# A nanobody against a probable chorismate pyruvate-lyase

A tryptophan on one of the target's strands, together with a proline and an isoleucine, makes a nonpolar patch in a site built from strands, helices and a loop. The target is the probable chorismate pyruvate-lyase of Psychrobacter cryohalolentis, and the binder is a 122-residue nanobody.

Target sequence: MISHLSCITNSLPPTELLPWLNIEGSLTALLEVKAGRPLLVERRFEGYRLLSLAQKKQLGIKGAALSHPRLAWVREVYLYGNDELPWVQAQSLFPLSSLKGSARRLQQLKSTPIGYVLFNRSRTLPNQRSIKHTADGWQRQTLYDWHGRSLLISETFLPRFCEKQLDI

Starting nanobody: EVQVVESGGGLVQPGGSLRLSCAASGFTFSSREYNIGWYRQAPGNQHERVAIIEAKGGTTYPDSVKGRFTISRDNAKNTGYLQMNSLKSEDTAVYYCATFVFLPEGYFRVYWGQGTQVTVSS

The two are predicted to dock like this:
């Protein structure tokens, strides 16, 4: 067995991508500066899904609660900068418990990037962020605490962004 | 929460040496499951990786610093070190320490320090 540590060392993100993986505030805002225009949002899926075991763990669910069925509102989008191909593939995952009261407006985003809503009153939010190299590209996965509500946002930087905007 | 603090930066003449330290704290379990990296950024430039040391001791350097910089770690103190010798004006930058803490299923978290200035000037 090759050690986890050896595999991870051999698969570190490009240095040019690190600022994008690490930004604490709105990725949407940084992408819009890069693009010189508002992002275009292509909605790929919105709807309720049962959470997988992996998604429950990613949301911080532990112990016996892992065996309970959980629904979440799932939104999947492509984000376009100034290019014919998308720059970012994003998934937002809102457990039903997080969608109470005024938070139900997160189901009505339409073509609005979620970053506008999450960061409209604060530059940053409490969060935990993990990084993984996926088949589609480098992904950041962020568990946000948005006013006491958990939500999970995964953003994958696609080849067009890396090639054209970072020259890598 | 993991915290990372760099120290050891300063002003030095060309050909001189500095030793940077990277102290990590706040781990919730054994510290042996993380890598330490040093990065630098000069004004107007992108970040450059200058050294990596793996938990088990393997090291990696780019050609720009190979032979002049040496990374090491003291796992008992959760501290990494960057010994910088034969410093050149081109080495002037803010130096950042990063820890890469490994999680199950191929995920990791990155914790950055605030940076320490290194200036090489005659």
């Amino acid at each position: 067995m090759i050690s986890h540590l050896s595999c991870i060392t051999n698969s570190l993100p490009p240095t040019e991508l690190l600022p994008w993986l690490n930004i604490e505030g709105s990725l949407t805002a940084l992408l819009e500066v890069k693009a010189g225009r508002p992002l275009l949002v292509e909605r790929r899926f919105e709807g309720y899904r049962l959470l997988s075991l992996a998604q429950k763990k990613q949301l911080g669910i532990k112990g016996a609660a892992l065996s309970h069925p959980r629904l979440a509102w799932v939104r999947e989008v492509y984000l376009y900068g100034n290019d014919e191909l998308p720059w970012v593939q994003a998934q937002s995952l809102f457990p039903l418990s997080s969608l109470k009261g005024s938070a139900r407006r997160l189901q009505q985003l339409k073509s609005t990037p979620i970053g506008y809503v999450l960061f409209n009153r604060s530059r940053t939010l409490p969060n935990q962020r993990s990084i993984k190299h996926t088949a589609d590209g480098w992904q950041r996965q962020t568990l946000y605490d948005w006013h006491g509500r958990s939500l999970l946002i995964s953003e994958t930087f696609l080849p067009r962004f890396c090639e054209k905007q970072l020259d890598i | 929460e993991v915290q990372v603090v760099e120290s050891g930066g300063g002003l030095v003449q060309p050909g001189g040496s500095l030793r940077l330290s990277c102290a990590a704290s706040g781990f919730t379990f054994s510290s042996r499951e993380y890598n330490i990296g040093w990065y630098r950024q000069a004004p107007g430039n992108q970040h450059e990786r200058v050294a990596i040391i793996e938990a088990k001791g393997g090291t990696t350097y780019p050609d720009s610093v190979k032979g002049r910089f040496t990374i090491s770690r003291d796992n008992a103190k959760n501290t990494g070190y960057l010994q910088m010798n034969s410093l050149k004006s081109e080495d002037t930058a803010v130096y950042y320490c990063a820890t890469f803490v490994f999680l199950p299923e191929g995920y990791f978290r990155v914790y950055w320090g605030q940076g320490t200035q290194v200036t090489v000037s005659s």

All structures and changes in binding described here are computed, not measured. Numbering runs sequentially along each chain, without an antibody scheme. Each mutant is compared with the parent sequence, the best design so far, and every replacement is in the binder.

## CDR2 and CDR3

I'm worried E54G with G106R might wreck binding. Should I be?

Prediction: Yes, binding is expected to worsen greatly. In CDR2, binder Glu54 hydrogen-bonds to target Thr9, while CDR3's Gly106 only grazes target Ile131 and Lys132. The mutant cannot be placed reliably. Losing the hydrogen bond may matter, but this pair does not separate the two effects.

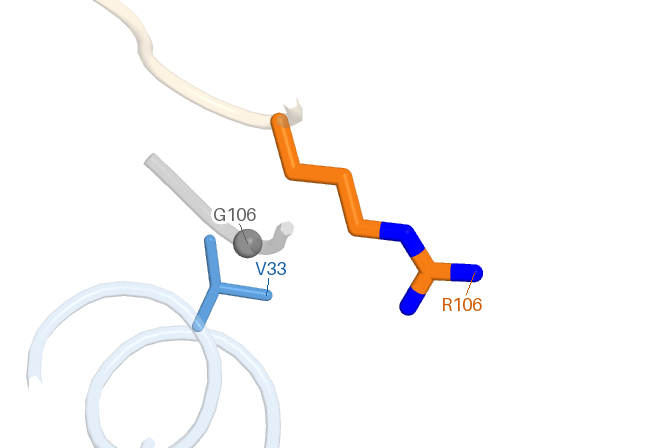
G106R near target Val33, with the old binder laid onto the new pose, the old side chain gray, the new one orange and the target blue. Each close-up shows one of several predicted models, with close polar atoms joined by dashes; only those that persist from model to model count as bonds in the text.

Does the nanobody bind better with E105G?

Prediction: No, far worse in the model. Binder Glu105 makes a backbone hydrogen bond to target Lys132, and with glycine no dependable pose emerges. Glycine could make the same bond, so added loop flexibility may be the cause.

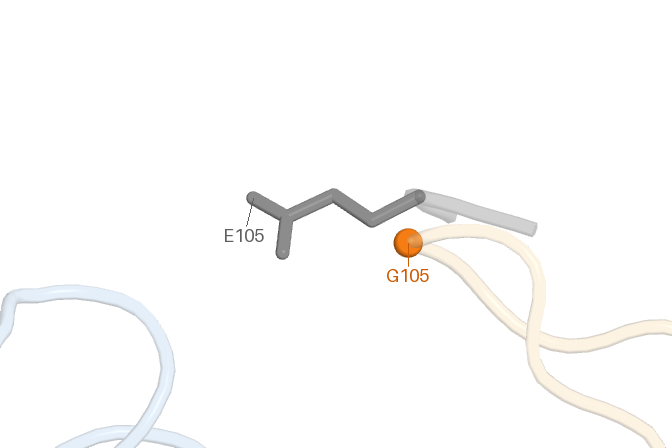
E105G, with no target residue close enough to draw.

Briefly: F108R and binding?

Prediction: It should impair it. Binder Phe108 rests against target Pro13, Ile131 and Trp138, and pairs its backbone with that of Ile131. The mutant's placement is uncertain, plausibly because a charged side chain suits this nonpolar patch poorly.

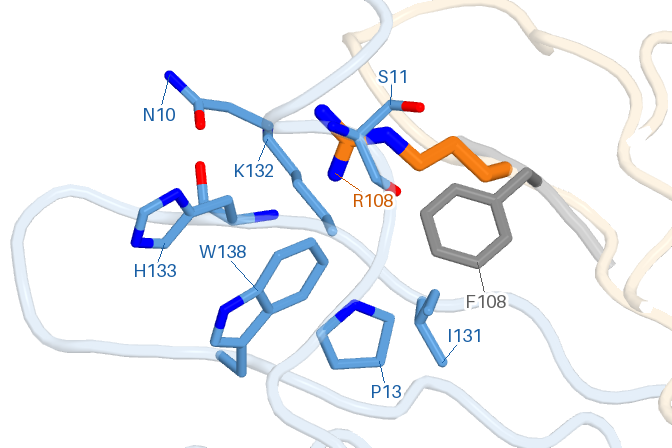
F108R with target Asn10, Ser11, Pro13, Ile131, Lys132, His133 and Trp138.

## CDR1 and CDR3

If you try N35D, what outcome would you anticipate?

Prediction: An improvement in modelled binding. In CDR1, Asn35 has no steady target contact, and aspartate merely brushes target Leu12, so the contacts do not explain the gain. N35D joins the parent sequence.

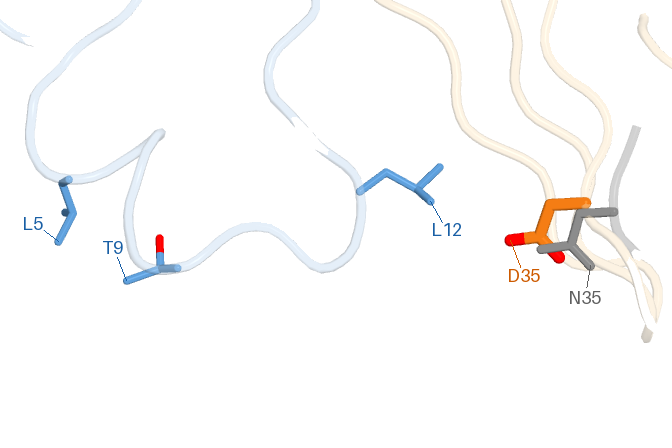
N35D with target Leu5, Thr9 and Leu12.

Is R109D affinity-enhancing, affinity-reducing or affinity-neutral?

Prediction: Strongly affinity-reducing, as computed. Binder Arg109 lies against target Gln128 and hydrogen-bonds to it, whereas the mutant finds no convincing pose. Aspartate reverses the charge and is probably too short to keep that contact.

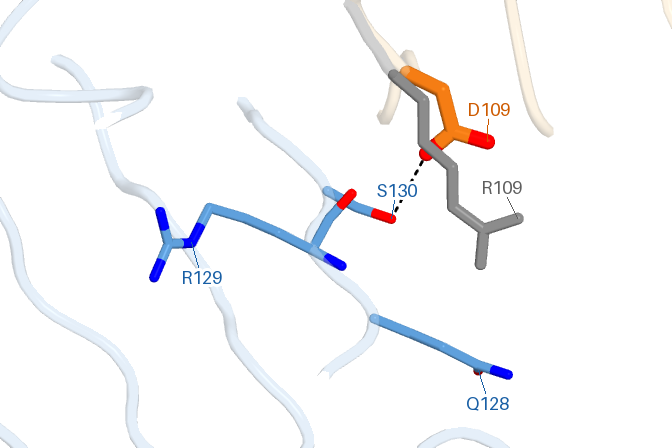
R109D with target Gln128, Arg129 and Ser130.

What's Y107L likely to do to binding?

Prediction: Likely diminish it. Binder Tyr107 hydrogen-bonds to target Gln58 and covers Ser130, Lys132 and Gln141. The mutant docks differently, with leucine against target Thr112, suggesting that the original surface prefers a broad, flat ring.

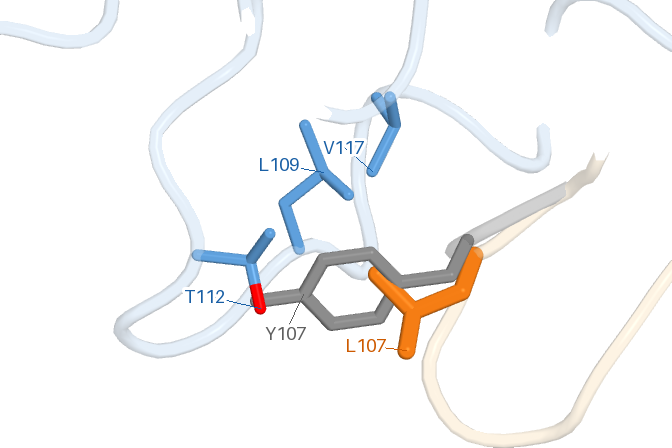
Y107L with target Leu109, Thr112 and Val117, the old binder laid onto the new pose.

## Around the target's Leu12

Should I worry that D35Q might wreck binding?

Prediction: No, modelled binding stays about the same. Both side chains just reach target Leu12, and binder Arg109 stops packing against target Gln128. The parent sequence keeps Asp35.

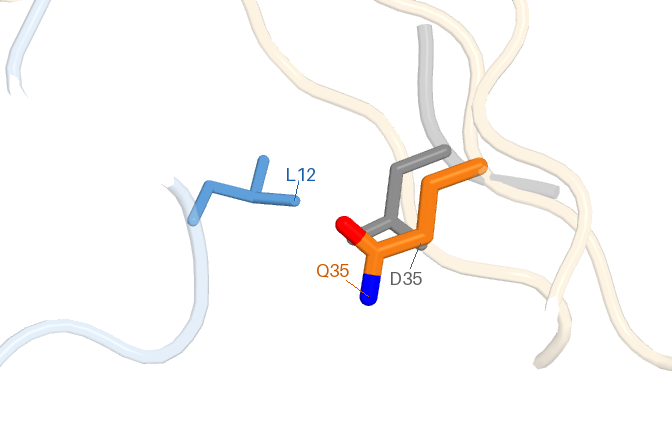
D35Q beside target Leu12.

Is binding better with F100L?

Prediction: No, it is expected to be far worse. Binder Phe100 sits against target Leu12, and the mutant has no reliable pose. Leucine is also nonpolar, so the ring's size or shape probably matters.

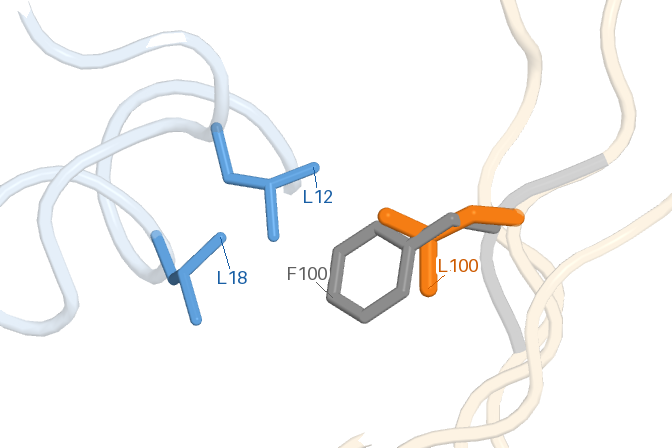
F100L with target Leu12 and Leu18.

In brief: D35W plus R109H, and binding?

Prediction: Essentially no computed effect. Binder Trp35 packs against target Asn10 and Leu12, where aspartate hardly makes contact. Binder His109 still rests on target Gln128, but hydrogen-bonds to the backbone of target Arg129 instead. Binder Arg49 also meets target Leu12, and binder Gly106 pairs backbones with target Cys7. Gains and losses may cancel, and neither replacement is kept.

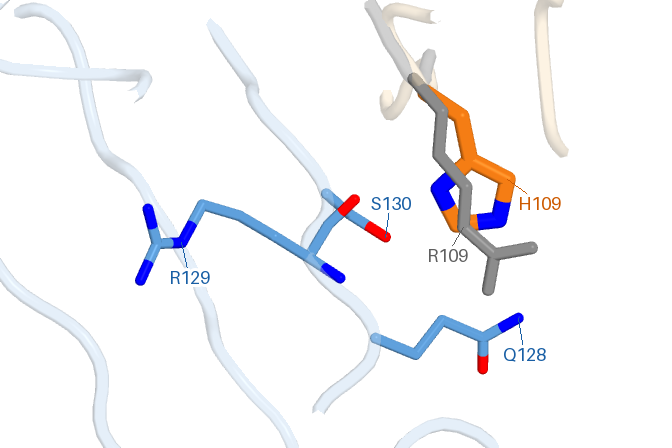
R109H with target Gln128, Arg129 and Ser130.

## CDR3 along the target's strands

What would you anticipate from E105Y?

Prediction: A decline in modelled binding. Tyrosine keeps the backbone bond to target Lys132 and reaches target Ala54, while new contacts form at target Ile8 and Leu12. However, binder Tyr107 and Arg109 lose their hydrogen bonds to target Gln58 and Gln128, and binder Tyr39 leaves target Thr15. These losses may outweigh the additions.

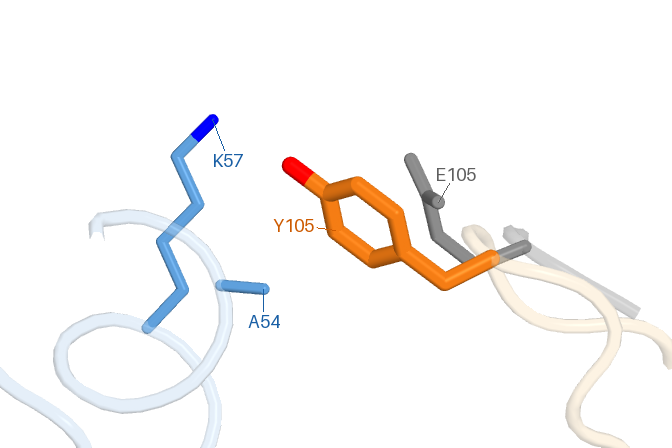
E105Y with target Ala54 and Lys57.

How would you categorise F108G: affinity-enhancing, reducing or neutral?

Prediction: Sharply affinity-reducing in the model. Glycine removes the ring that covers target Pro13, Ile131 and Trp138, and no trustworthy pose remains. Together with F108R, this suggests that the patch needs nonpolar bulk.

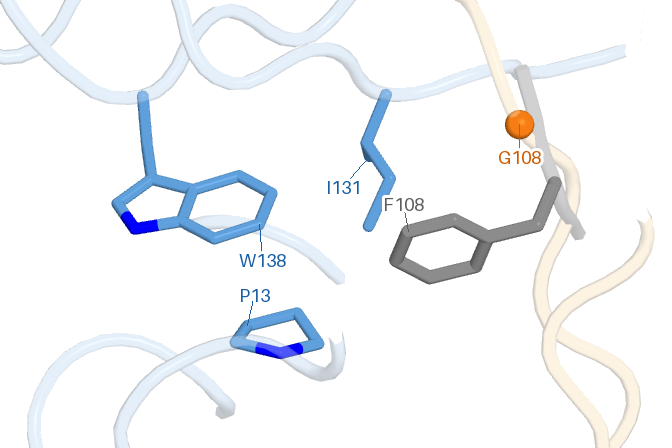
F108G with target Pro13, Ile131 and Trp138.

What is Y107W likely to do?

Prediction: Likely enhance binding. Tryptophan gives up the hydrogen bond to target Gln58 but keeps the packing against Ser130, Lys132 and Gln141 and adds Ile131. Given leucine's poorer result, aromatic area seems to count for more than that bond. Y107W joins the parent sequence.

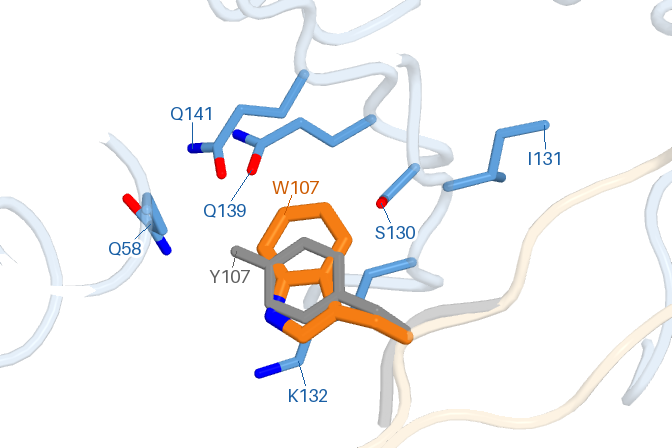
Y107W with target Gln58, Ser130, Ile131, Lys132, Gln139 and Gln141.

## The CDR1 and CDR2 edge

I'm worried that reverting with D35N might wreck binding. Should I be?

Prediction: No, it seems to leave computed binding alone. Either residue only skims target Leu12, and binder Trp112 gains a hydrogen bond to target Asn22. Aspartate's earlier advantage does not show in this background, though the parent sequence retains it.

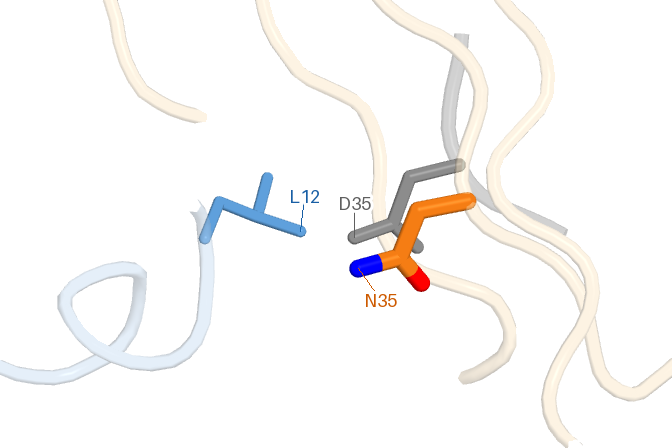
D35N beside target Leu12.

Does the nanobody bind better with E54R?

Prediction: No, it should bind worse. In this parent sequence, binder Glu54 has no steady target contact. Arginine lightly touches target Asn10 and Leu12, and binder Gln46 gains packing and a hydrogen bond with target Asp167. These contacts leave the decline unexplained.

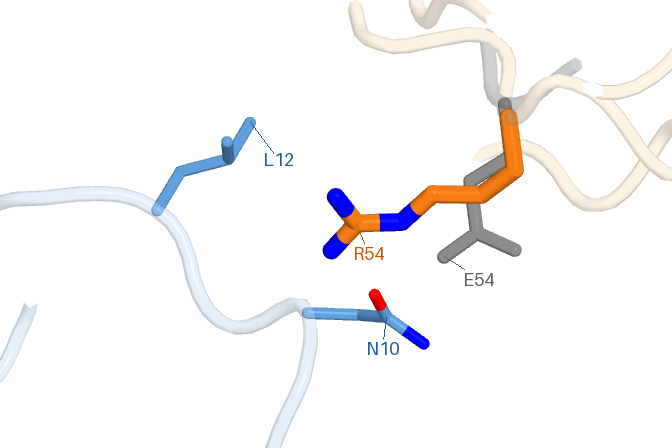
E54R with target Asn10 and Leu12.

## CDR3 around the target's Ile131

Briefly: G106E with W107Y, and binding?

Prediction: The pair should impair it severely. Binder Glu106, like glycine, only grazes target Ile131 and Lys132. Binder Tyr107 hydrogen-bonds to target Gln58 and Gln141 but loses tryptophan's packing against Ile131. Binder Arg109 lets go of target Ser130, while contacts appear near the target's N-terminus. Undoing Y107W probably contributes, but the share due to G106E is unknown.

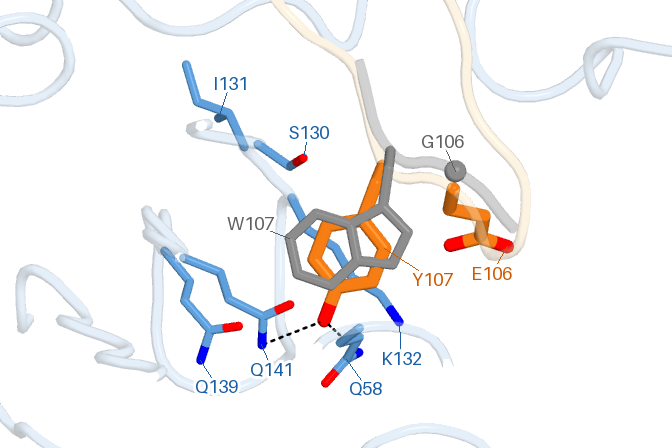
W107Y and G106E with target Gln58, Ser130, Ile131, Lys132, Gln139 and Gln141.

If you try F102Y with V110L, what would you anticipate?

Prediction: An improvement in computed binding. Binder Leu110 settles against target Asn22 and Ile131, which valine scarcely reaches. Binder Tyr102 brushes target Leu12, where phenylalanine has no steady contact. The longer leucine may fill a gap, although neither replacement is tested alone. Both enter the parent sequence.

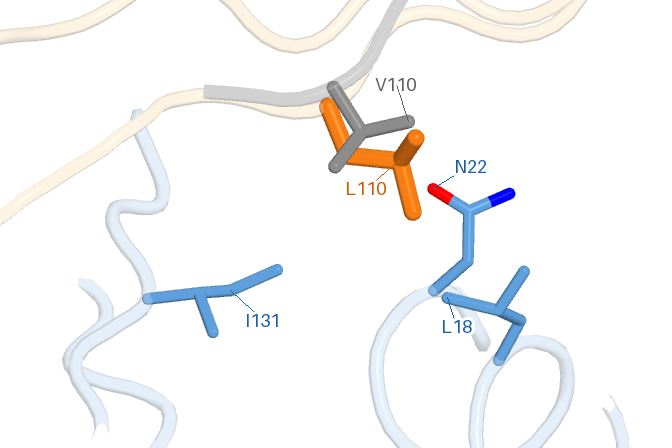
V110L with target Leu18, Asn22 and Ile131.

Is G106R alone affinity-enhancing, affinity-reducing or affinity-neutral?

Prediction: About affinity-neutral, as modelled. Glycine makes only glancing contact with target Ile131 and Lys132, and arginine brings a like charge near that lysine at no evident cost. This hints that E54G drives the loss in the earlier pair, though the background differs. Gly106 stays in the binder.

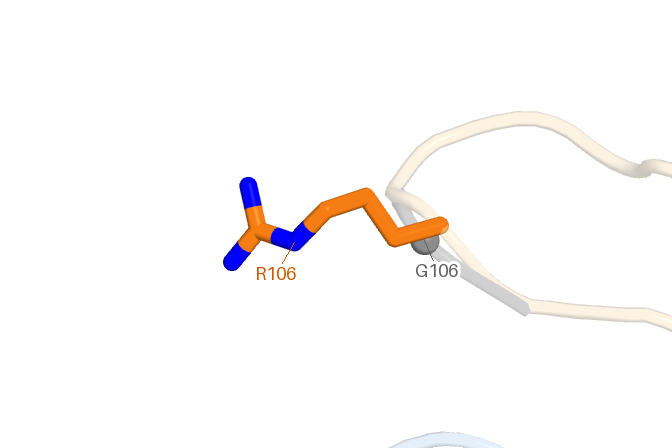
G106R, with no target residue near enough to draw.

## The whole interface

The best design carries N35D, F102Y, Y107W and V110L. It is predicted to bind far better than the starting nanobody, with a confidently modelled interface.

Final nanobody: EVQVVESGGGLVQPGGSLRLSCAASGFTFSSREYDIGWYRQAPGNQHERVAIIEAKGGTTYPDSVKGRFTISRDNAKNTGYLQMNSLKSEDTAVYYCATFVYLPEGWFRLYWGQGTQVTVSS

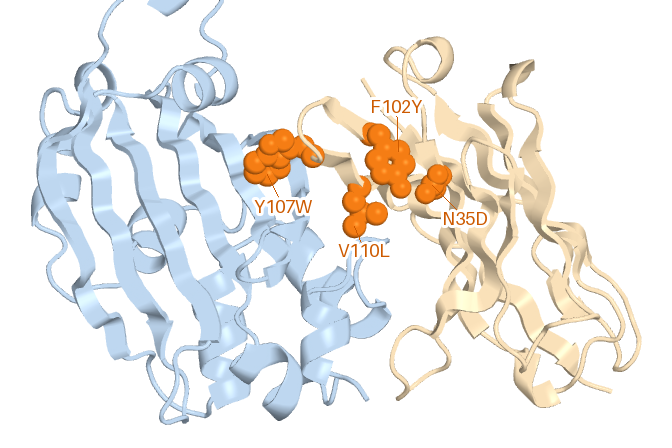
The final complex, with the target pale blue, the binder pale orange and side chains that differ from the start as orange spheres.

What does this target want from a binder?

The predictions favor large aromatic side chains in CDR3: Phe100 against target Leu12 and Leu18, Phe108 against target Pro13, Ile131 and Trp138, and Trp107 across the target's strands. They also favor keeping binder Glu105 and a hydrogen-bond donor at 109 that reaches target Gln128, either arginine or, alongside D35W, histidine. Binder Leu110 and Tyr102 are favored as a pair. Binder Tyr39, Ile52 and Trp112 add packing around target Leu12, Thr15 and Leu18, but no mutant tests them.

Binder position 35 accepts several side chains, and extra contacts alone do not ensure better predicted binding. The predictions argue against shrinking the binder's rings at 100, 107 or 108, placing arginine at 54 or 108, placing aspartate at 109, and exchanging Glu105 for glycine or tyrosine.